Engineer: What is the target, and where is the site?

Analyst: It is an ArsR family transcriptional regulator from Verrucomicrobiota, possibly just one domain of it. The modelled site spans helices, strands and neighbouring loops. Every structure and outcome here is a computed prediction, with no laboratory measurement behind it.

Engineer: The target sequence is: MDLIQIYQCLCDRTRLRIVNLLTHGPLCVCHFQQILDIPQAKVSQHLAYLRKHEMVETTRKGTWIIYSLPERPTRELEANLKCLQDCTASDKMFHEDLTRLSRIQKCSDWKEYCGPKSCC

The starting binder, a nanobody, is: QVQLVESGGGVVQPGRSLRLSCAASGFTVSYATMGWYRQAPGKQRELVASIKNLAGPINYADSVKGRFTISRDNSKNTMYLQMNSLKPEDTAVYYCAKKRPDDLDDRYDYWGQGTQVTVSS

Folding the sequences together gives this model.
Amino acid sequence: MDLIQIYQCLCDRTRLRIVNLLTHGPLCVCHFQQILDIPQAKVSQHLAYLRKHEMVETTRKGTWIIYSLPERPTRELEANLKCLQDCTASDKMFHEDLTRLSRIQKCSDWKEYCGPKSCC
Amino acid sequence: QVQLVESGGGVVQPGRSLRLSCAASGFTVSYATMGWYRQAPGKQRELVASIKNLAGPINYADSVKGRFTISRDNSKNTMYLQMNSLKPEDTAVYYCAKKRPDDLDDRYDYWGQGTQVTVSS
């Protein structure tokens, strides 16, 4: 993927939040829905866009689709992911997203069920 | 395609240090969940330390906390285990391991061949 495609993918607030969350590990659609507080249909549209442009990869696990960042990013993608990491470290919106992610991950079965958890 | 090659094992006296290396190919080490496991003779393989992708947490077994440090270097595509204050109980074959990129479970699918660490007086 070239630099223009990277910026097209990242030039959207929701997609930036999705990519930032994925720097912390793979997630499924329901995790994004819970953290971002956005309807599943909208989350799925953004994920499809990112997948189409190869910014994310997918694997089926039973009935679930798991999204992750590429394990062999291009030099351009790697540089932009590092930039995102550095620039979001002090940003309140991204910090709140990571706080919500942390709450979900404290649930003992967060990896087994794709849906809202009461302990989160 | 994915390959993991451990090095840095050896025979050392108690209280000394060793640094293990895991040279990786087929992926970039910071973009994968990786870990160190060990297996002593007659015992089950156990997790020593793990490090998740890019920004994820580092975890250690209770028996090595404060003594062992996991790290990685993208420029050399290598994961490390710094082992300080070694004890005879640390004697084992040490394995480098990697999860699949999409895997939410605790299963490691890729393994190196191992490097022997022997701590004896």
């Amino acid at each position: 993927m070239d630099l223009i495609q990277i910026y097209q993918c990242l030039c959207d607030r929701t997609r930036l939040r999705i990519v930032n969350l994925l720097t912390h590990g793979p997630l499924c659609v329901c995790h994004f829905q819970q953290i971002l507080d956005i309807p599943q249909a909208k989350v799925s549209q953004h994920l499809a866009y990112l997948r189409k442009h190869e910014m994310v990869e997918t694997t089926r696990k039973g009935t679930w689709i798991i999204y992750s960042l590429p394990e062999r990013p291009t030099r351009e993608l790697e540089a932009n992911l590092k930039c995102l990491q550095d620039c979001t470290a002090s940003d309140k919106m991204f910090h709140e997203d990571l706080t919500r992610l942390s709450r979900i991950q404290k649930c003992s079965d967060w990896k087994e069920y794709c849906g809202p958890k009461s302990c989160c | 395609q994915v390959q993991l090659v451990e090095s840095g094992g050896g025979v050392v006296q108690p209280g000394r240090s060793l640094r293990l290396s895991c040279a990786a190919s087929g992926f970039t080490v910071s973009y994968a969940t990786m870990g160190w496991y060990r297996q002593a003779p007659g015992k089950q393989r156990e997790l020593v330390a793990s490090i998740k992708n890019l920004a994820g947490p580092i975890n250690y077994a209770d028996s090595v906390k404060g003594r062992f440090t996991i790290s990685r270097d993208n420029s050399k595509n290598t994961m490390y285990l710094q082992m300080n204050s070694l004890k005879p109980e640390d004697t084992a074959v040490y394995y480098c391991a990697k999860k699949r990129p999409d895997d939410l479970d605790d299963r490691y699918d890729y393994w190196g061949q191992g490097t022997q660490v022997t701590v004896s007086s």

Analyst: Numbering runs sequentially along each chain, without an antibody scheme. All replacements are in the binder, and each round is built on and compared with the current lead.

Engineer: What does Pro57Ile, in CDR2, do?

Analyst: It ranks far higher and becomes the current lead. The starting nanobody cannot be placed reliably, whereas this one can, with Ile57 just grazing target His24. So faint a contact hardly explains the gain; removing proline's backbone restriction may let the loop fit better.

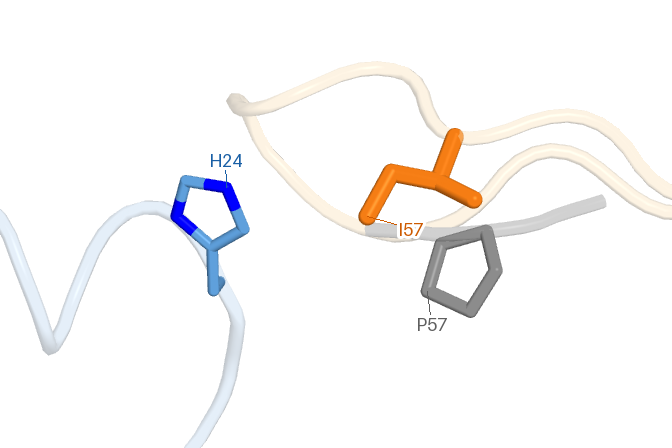
Pro57Ile beside target His24, with the old side chain gray, the new one orange and the target blue. These views use one predicted model apiece and draw its polar contacts as dashes; a bond that most other predictions lack is treated as absent in the text.

Engineer: And Asp103Ser/Tyr108Phe, in CDR3?

Analyst: The pair is superior by the score, and both carry forward. Asp103 brushes target Pro26 and Lys61, while serine brushes only Pro26. Neither ring at 108 makes a lasting contact. The contacts offer no clear explanation, and neither replacement can take the credit alone.

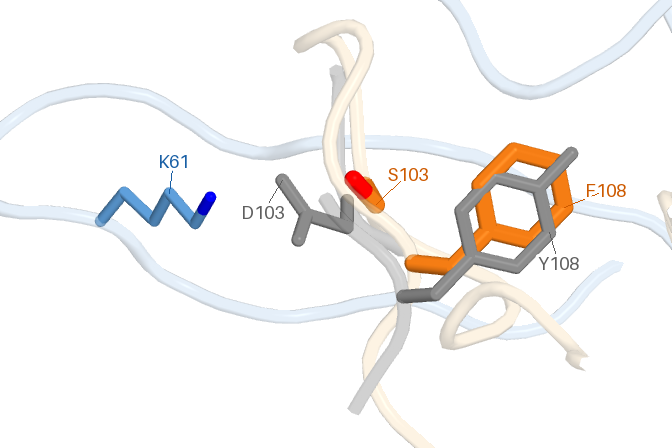
Asp103Ser/Tyr108Phe, with target Lys61.

Engineer: How does Tyr31Arg fare in CDR1?

Analyst: It ranks far lower, so tyrosine stays. The ring lies against target Glu71, Pro73, Glu78 and Leu81; with arginine, there is no reliable placement. Despite the two glutamates, this patch seems to prefer a flat, nonpolar surface to a flexible positive side chain.

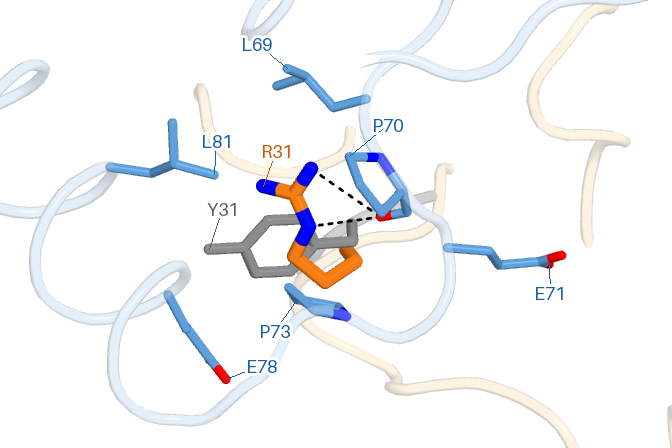
Tyr31Arg among target Glu71, Pro73, Glu78 and Leu81.

Engineer: What about Asp102Leu, in CDR3?

Analyst: That is predicted to destabilize the complex greatly and is dropped. Asp102 hydrogen-bonds to target Thr59 and rests against it and Ile66. Leucine is similarly branched but cannot make that bond, which may be why the nanobody's position becomes uncertain.

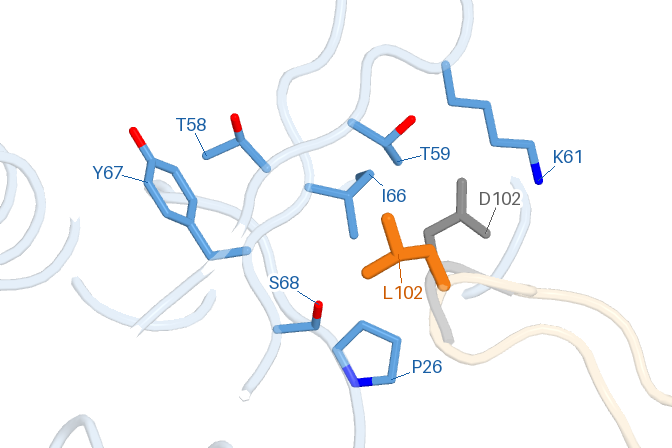
Asp102Leu near target Thr59, Lys61 and Ile66.

Engineer: What happens with Lys98Gly, in the same loop?

Analyst: It is far inferior by the score, and the current lead stands. Lys98 forms a salt bridge with target Glu71, while the glycine variant finds no dependable docking. Glycine removes the charge and loosens the backbone, and either could matter.

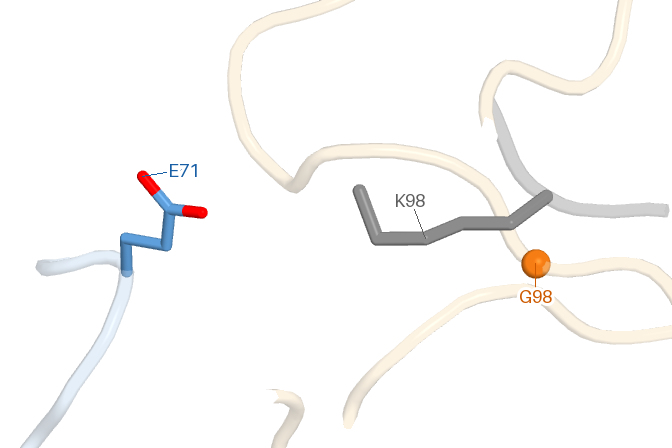
Lys98Gly, with target Glu71.

Engineer: And Arg100His, also in CDR3?

Analyst: The variant ranks far lower and is set aside. Arg100 only skims target Glu71, yet histidine leaves the binding geometry unresolved. That light contact explains little, though a shorter, mostly neutral side chain might weaken charge attraction or alter the loop.

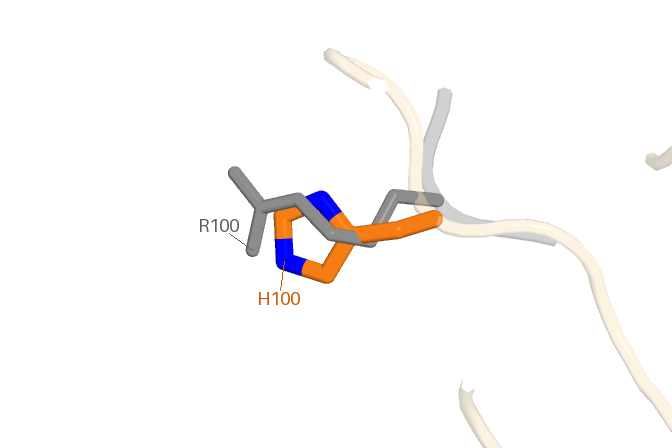
Arg100His laid onto the earlier design's pose, with no target residue close enough to draw.

Engineer: Back in CDR1, what does Tyr31Phe give?

Analyst: It is predicted to stabilize the complex and joins the current lead. Phenylalanine keeps the same target partners, Glu71, Pro73, Glu78 and Leu81, although binder Ile57 eases away from target His24. Only a hydroxyl is removed, so a plausible inference is that the ring does the packing and the polar group is costly to bury.

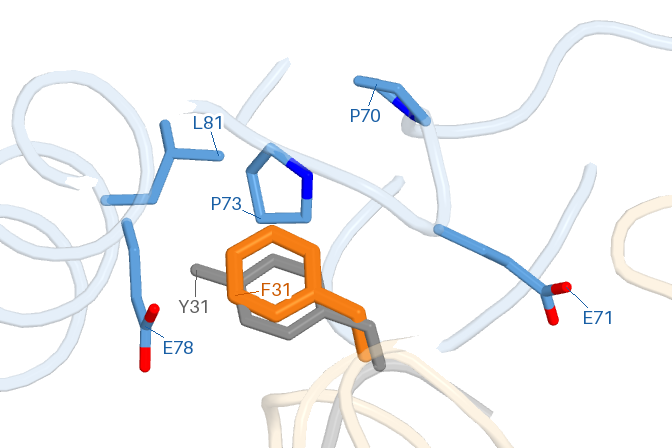
Tyr31Phe among target Glu71, Pro73, Glu78 and Leu81.

Engineer: How about Pro101Ser, in CDR3?

Analyst: It ranks about level, so proline stays. Both residues touch target Glu71, and serine adds a hydrogen bond to it. Binder Ser30 and Asn53 gain hydrogen bonds to target Glu78 and the His24 backbone, respectively, and binder Phe31 reaches target Leu69. Binder Asp102, however, loses target Ile66. Extra hydrogen bonds need not help, perhaps because they replace bonds to water.

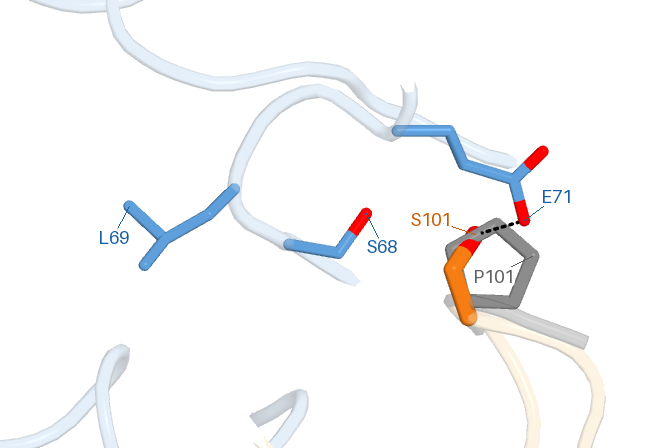
Pro101Ser beside target Ser68, Leu69 and Glu71.

Engineer: What comes of Leu104Phe, further along CDR3?

Analyst: It is about equal by the score, and leucine is retained. Leu104 nestles among target Pro26, Trp64, Ile66, Trp110 and Lys111. Phenylalanine keeps those and adds target Leu27 and His31. This largely hydrophobic patch appears to accept either, without rewarding extra bulk.

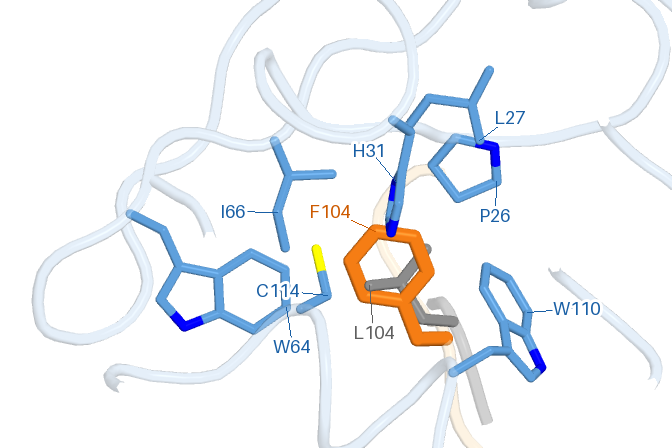
Leu104Phe among target Pro26, Leu27, His31, Trp64, Ile66 and Trp110.

Engineer: And Gly56Leu/Pro101Tyr, across CDR2 and CDR3?

Analyst: Together they rank far lower, and neither is kept. Gly56 has no persistent target contact and Pro101 lies against target Glu71; the variant cannot be positioned with confidence. Losing glycine's flexibility or fitting in a large ring could be responsible, but this round cannot separate them.

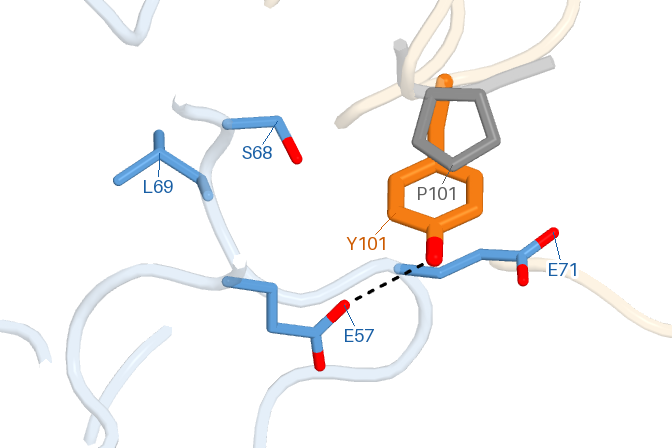
Pro101Tyr near target Glu57, Ser68, Leu69 and Glu71.

Engineer: What does Pro101Ile do alone?

Analyst: The ranking is essentially unchanged, so the current lead holds. Isoleucine meets target Glu71 as proline does. Binder Ser30 gains a hydrogen bond to target Glu78, while binder Phe31 and Asn53 pick up target Leu69 and His24, respectively. As with serine, proline's rigidity looks dispensable here.

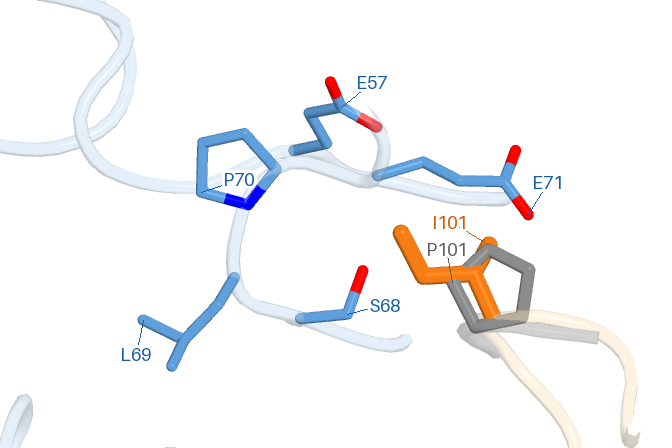
Pro101Ile near target Glu57, Ser68 and Glu71.

Engineer: How does Phe31Trp/Lys98Thr compare?

Analyst: It is predicted to destabilize the complex severely and is discarded. Phe31's packing around target Pro73 and Lys98's salt bridge to target Glu71 give way to an uncertain placement. The Lys98Gly result makes the lost lysine a reasonable suspect, leaving tryptophan's own effect unknown.

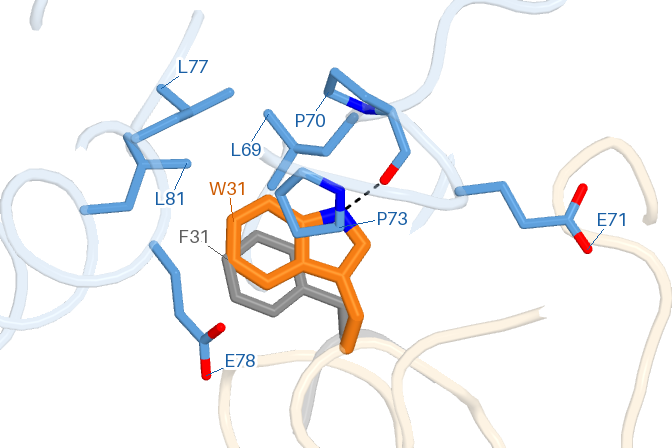
Phe31Trp among target Glu71, Pro73, Glu78 and Leu81.

Engineer: What about Asp102Tyr?

Analyst: By the score it is far inferior, so aspartate remains. Tyrosine hydrogen-bonds to target Glu57 instead of Thr59, and lies against target Glu57, Thr58, Thr59 and Ser68, leaving Ile66. Binder Asn53 also gains target His24. Taken with the leucine result, this suggests a need for a small, charged hydrogen-bond acceptor.

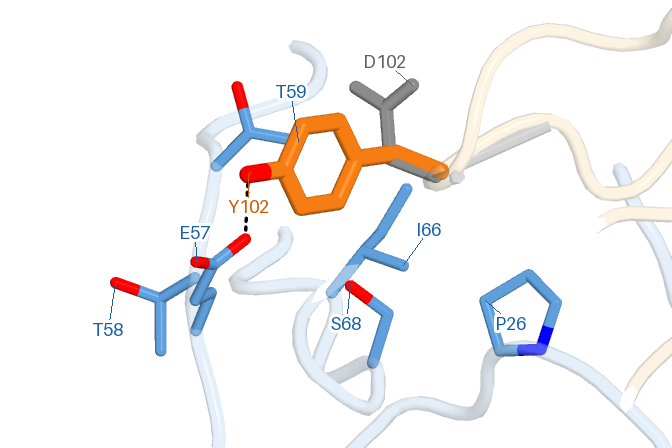
Asp102Tyr near target Glu57, Thr58, Thr59, Ile66 and Ser68.

Engineer: And Phe31Tyr/Ile57Pro, restoring two starting residues?

Analyst: That ranks far lower and is not adopted. Tyr31 keeps the ring's target partners, Pro57 loses the faint touch on target His24, and binder Ala55 gains contact with target Thr23. These small shifts do not explain the drop, but it agrees with the earlier rounds that favor phenylalanine and isoleucine separately.

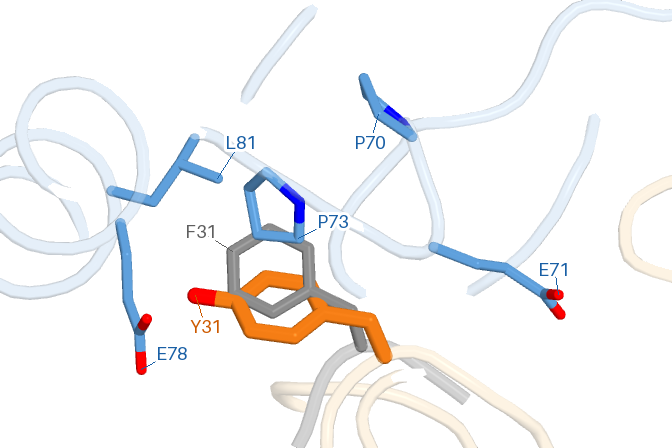
Phe31Tyr among target Glu71, Pro73, Glu78 and Leu81.

Engineer: Where does Leu54Ile/Pro101Tyr land?

Analyst: It ranks far below the current lead, which stays. In CDR2, Leu54 sits against target Thr23, Leu81 and Lys82, and its backbone hydrogen-bonds to target Gln85 and the Thr23 backbone. Isoleucine, branching nearer the main chain, loses both bonds and the Lys82 contact. Tyr101 keeps target Glu71 and adds Ser68 and a hydrogen bond to Glu57. Binder Ser30 and Asn53 gain target Glu78 and His24, while binder Asp102 loses target Ile66. The lost backbone bonds may matter, but Tyr101 appears in another poorly ranked pair too, so the cause stays open.

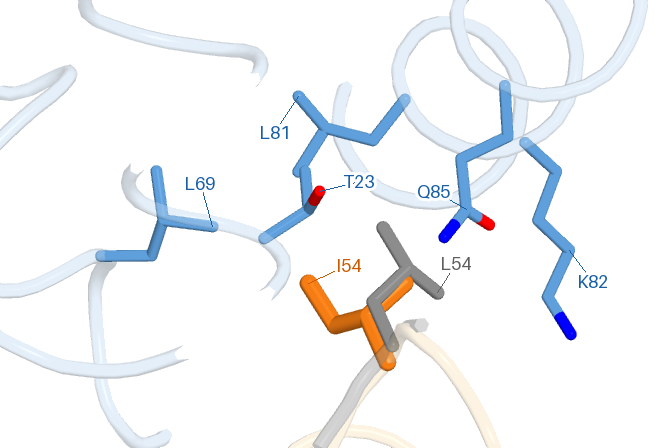
Leu54Ile among target Thr23, Leu81, Lys82 and Gln85.

Engineer: What does Ser30Met do in CDR1?

Analyst: Predicted stability is about the same, and serine stays. Ser30 lightly touches target Glu78 and Lys82, whereas methionine holds no consistent contact. Binder Asp105 gains contact with target Lys111, and binder Arg100 comes near the like charge of target Lys61. Position 30 seems peripheral.

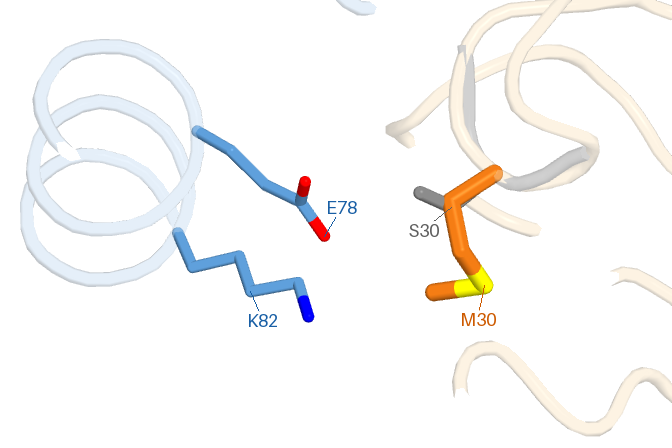
Ser30Met beside target Glu78 and Lys82.

Engineer: Which design is best overall?

Analyst: The one carrying Tyr31Phe/Pro57Ile/Asp103Ser/Tyr108Phe, which ranks far higher than the start and has a confidently predicted interface.

Its sequence is: QVQLVESGGGVVQPGRSLRLSCAASGFTVSFATMGWYRQAPGKQRELVASIKNLAGIINYADSVKGRFTISRDNSKNTMYLQMNSLKPEDTAVYYCAKKRPDSLDDRFDYWGQGTQVTVSS

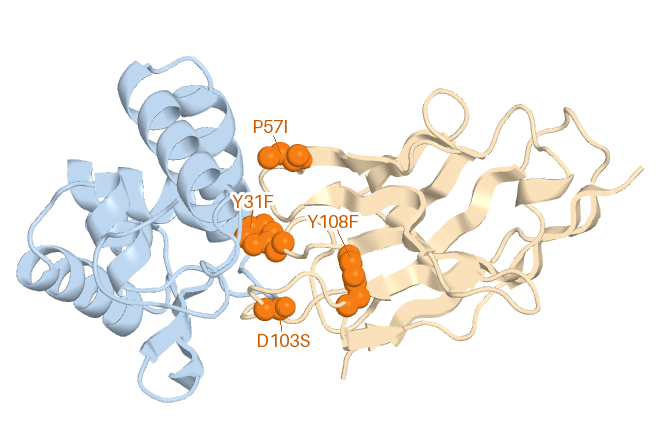
The final complex, with the target pale blue, the binder pale orange and side chains that differ from the start as orange spheres.

Engineer: So what does this target want from a binder?

Analyst: The predictions favor three nonpolar anchors: Phe31 against target Pro73 and Leu81, Leu54 against target Thr23, Leu81 and Lys82, and leucine or phenylalanine at 104 against the target's Trp64, Ile66 and Trp110 patch. Around them, they favor Lys98 paired with target Glu71 and Asp102 hydrogen-bonded to target Thr59. Ile57 and Arg100 are preferred despite making little contact.

The modelled interface also includes a salt bridge from binder Asp106 to target Lys111, which no round probes. Backbone hydrogen bonds join binder Gly26 and Thr28 to target Arg72 and Glu71, and binder Leu54 and Ala55 to target Thr23.

In the binder, the predictions disfavor proline at 57, arginine at 31, glycine at 98, histidine at 100, and leucine or tyrosine at 102. Position 101 tolerates serine or isoleucine, while tyrosine there is suspect only from paired replacements. Overall, they favor preserving the anchors and polar pairings over simply adding contacts.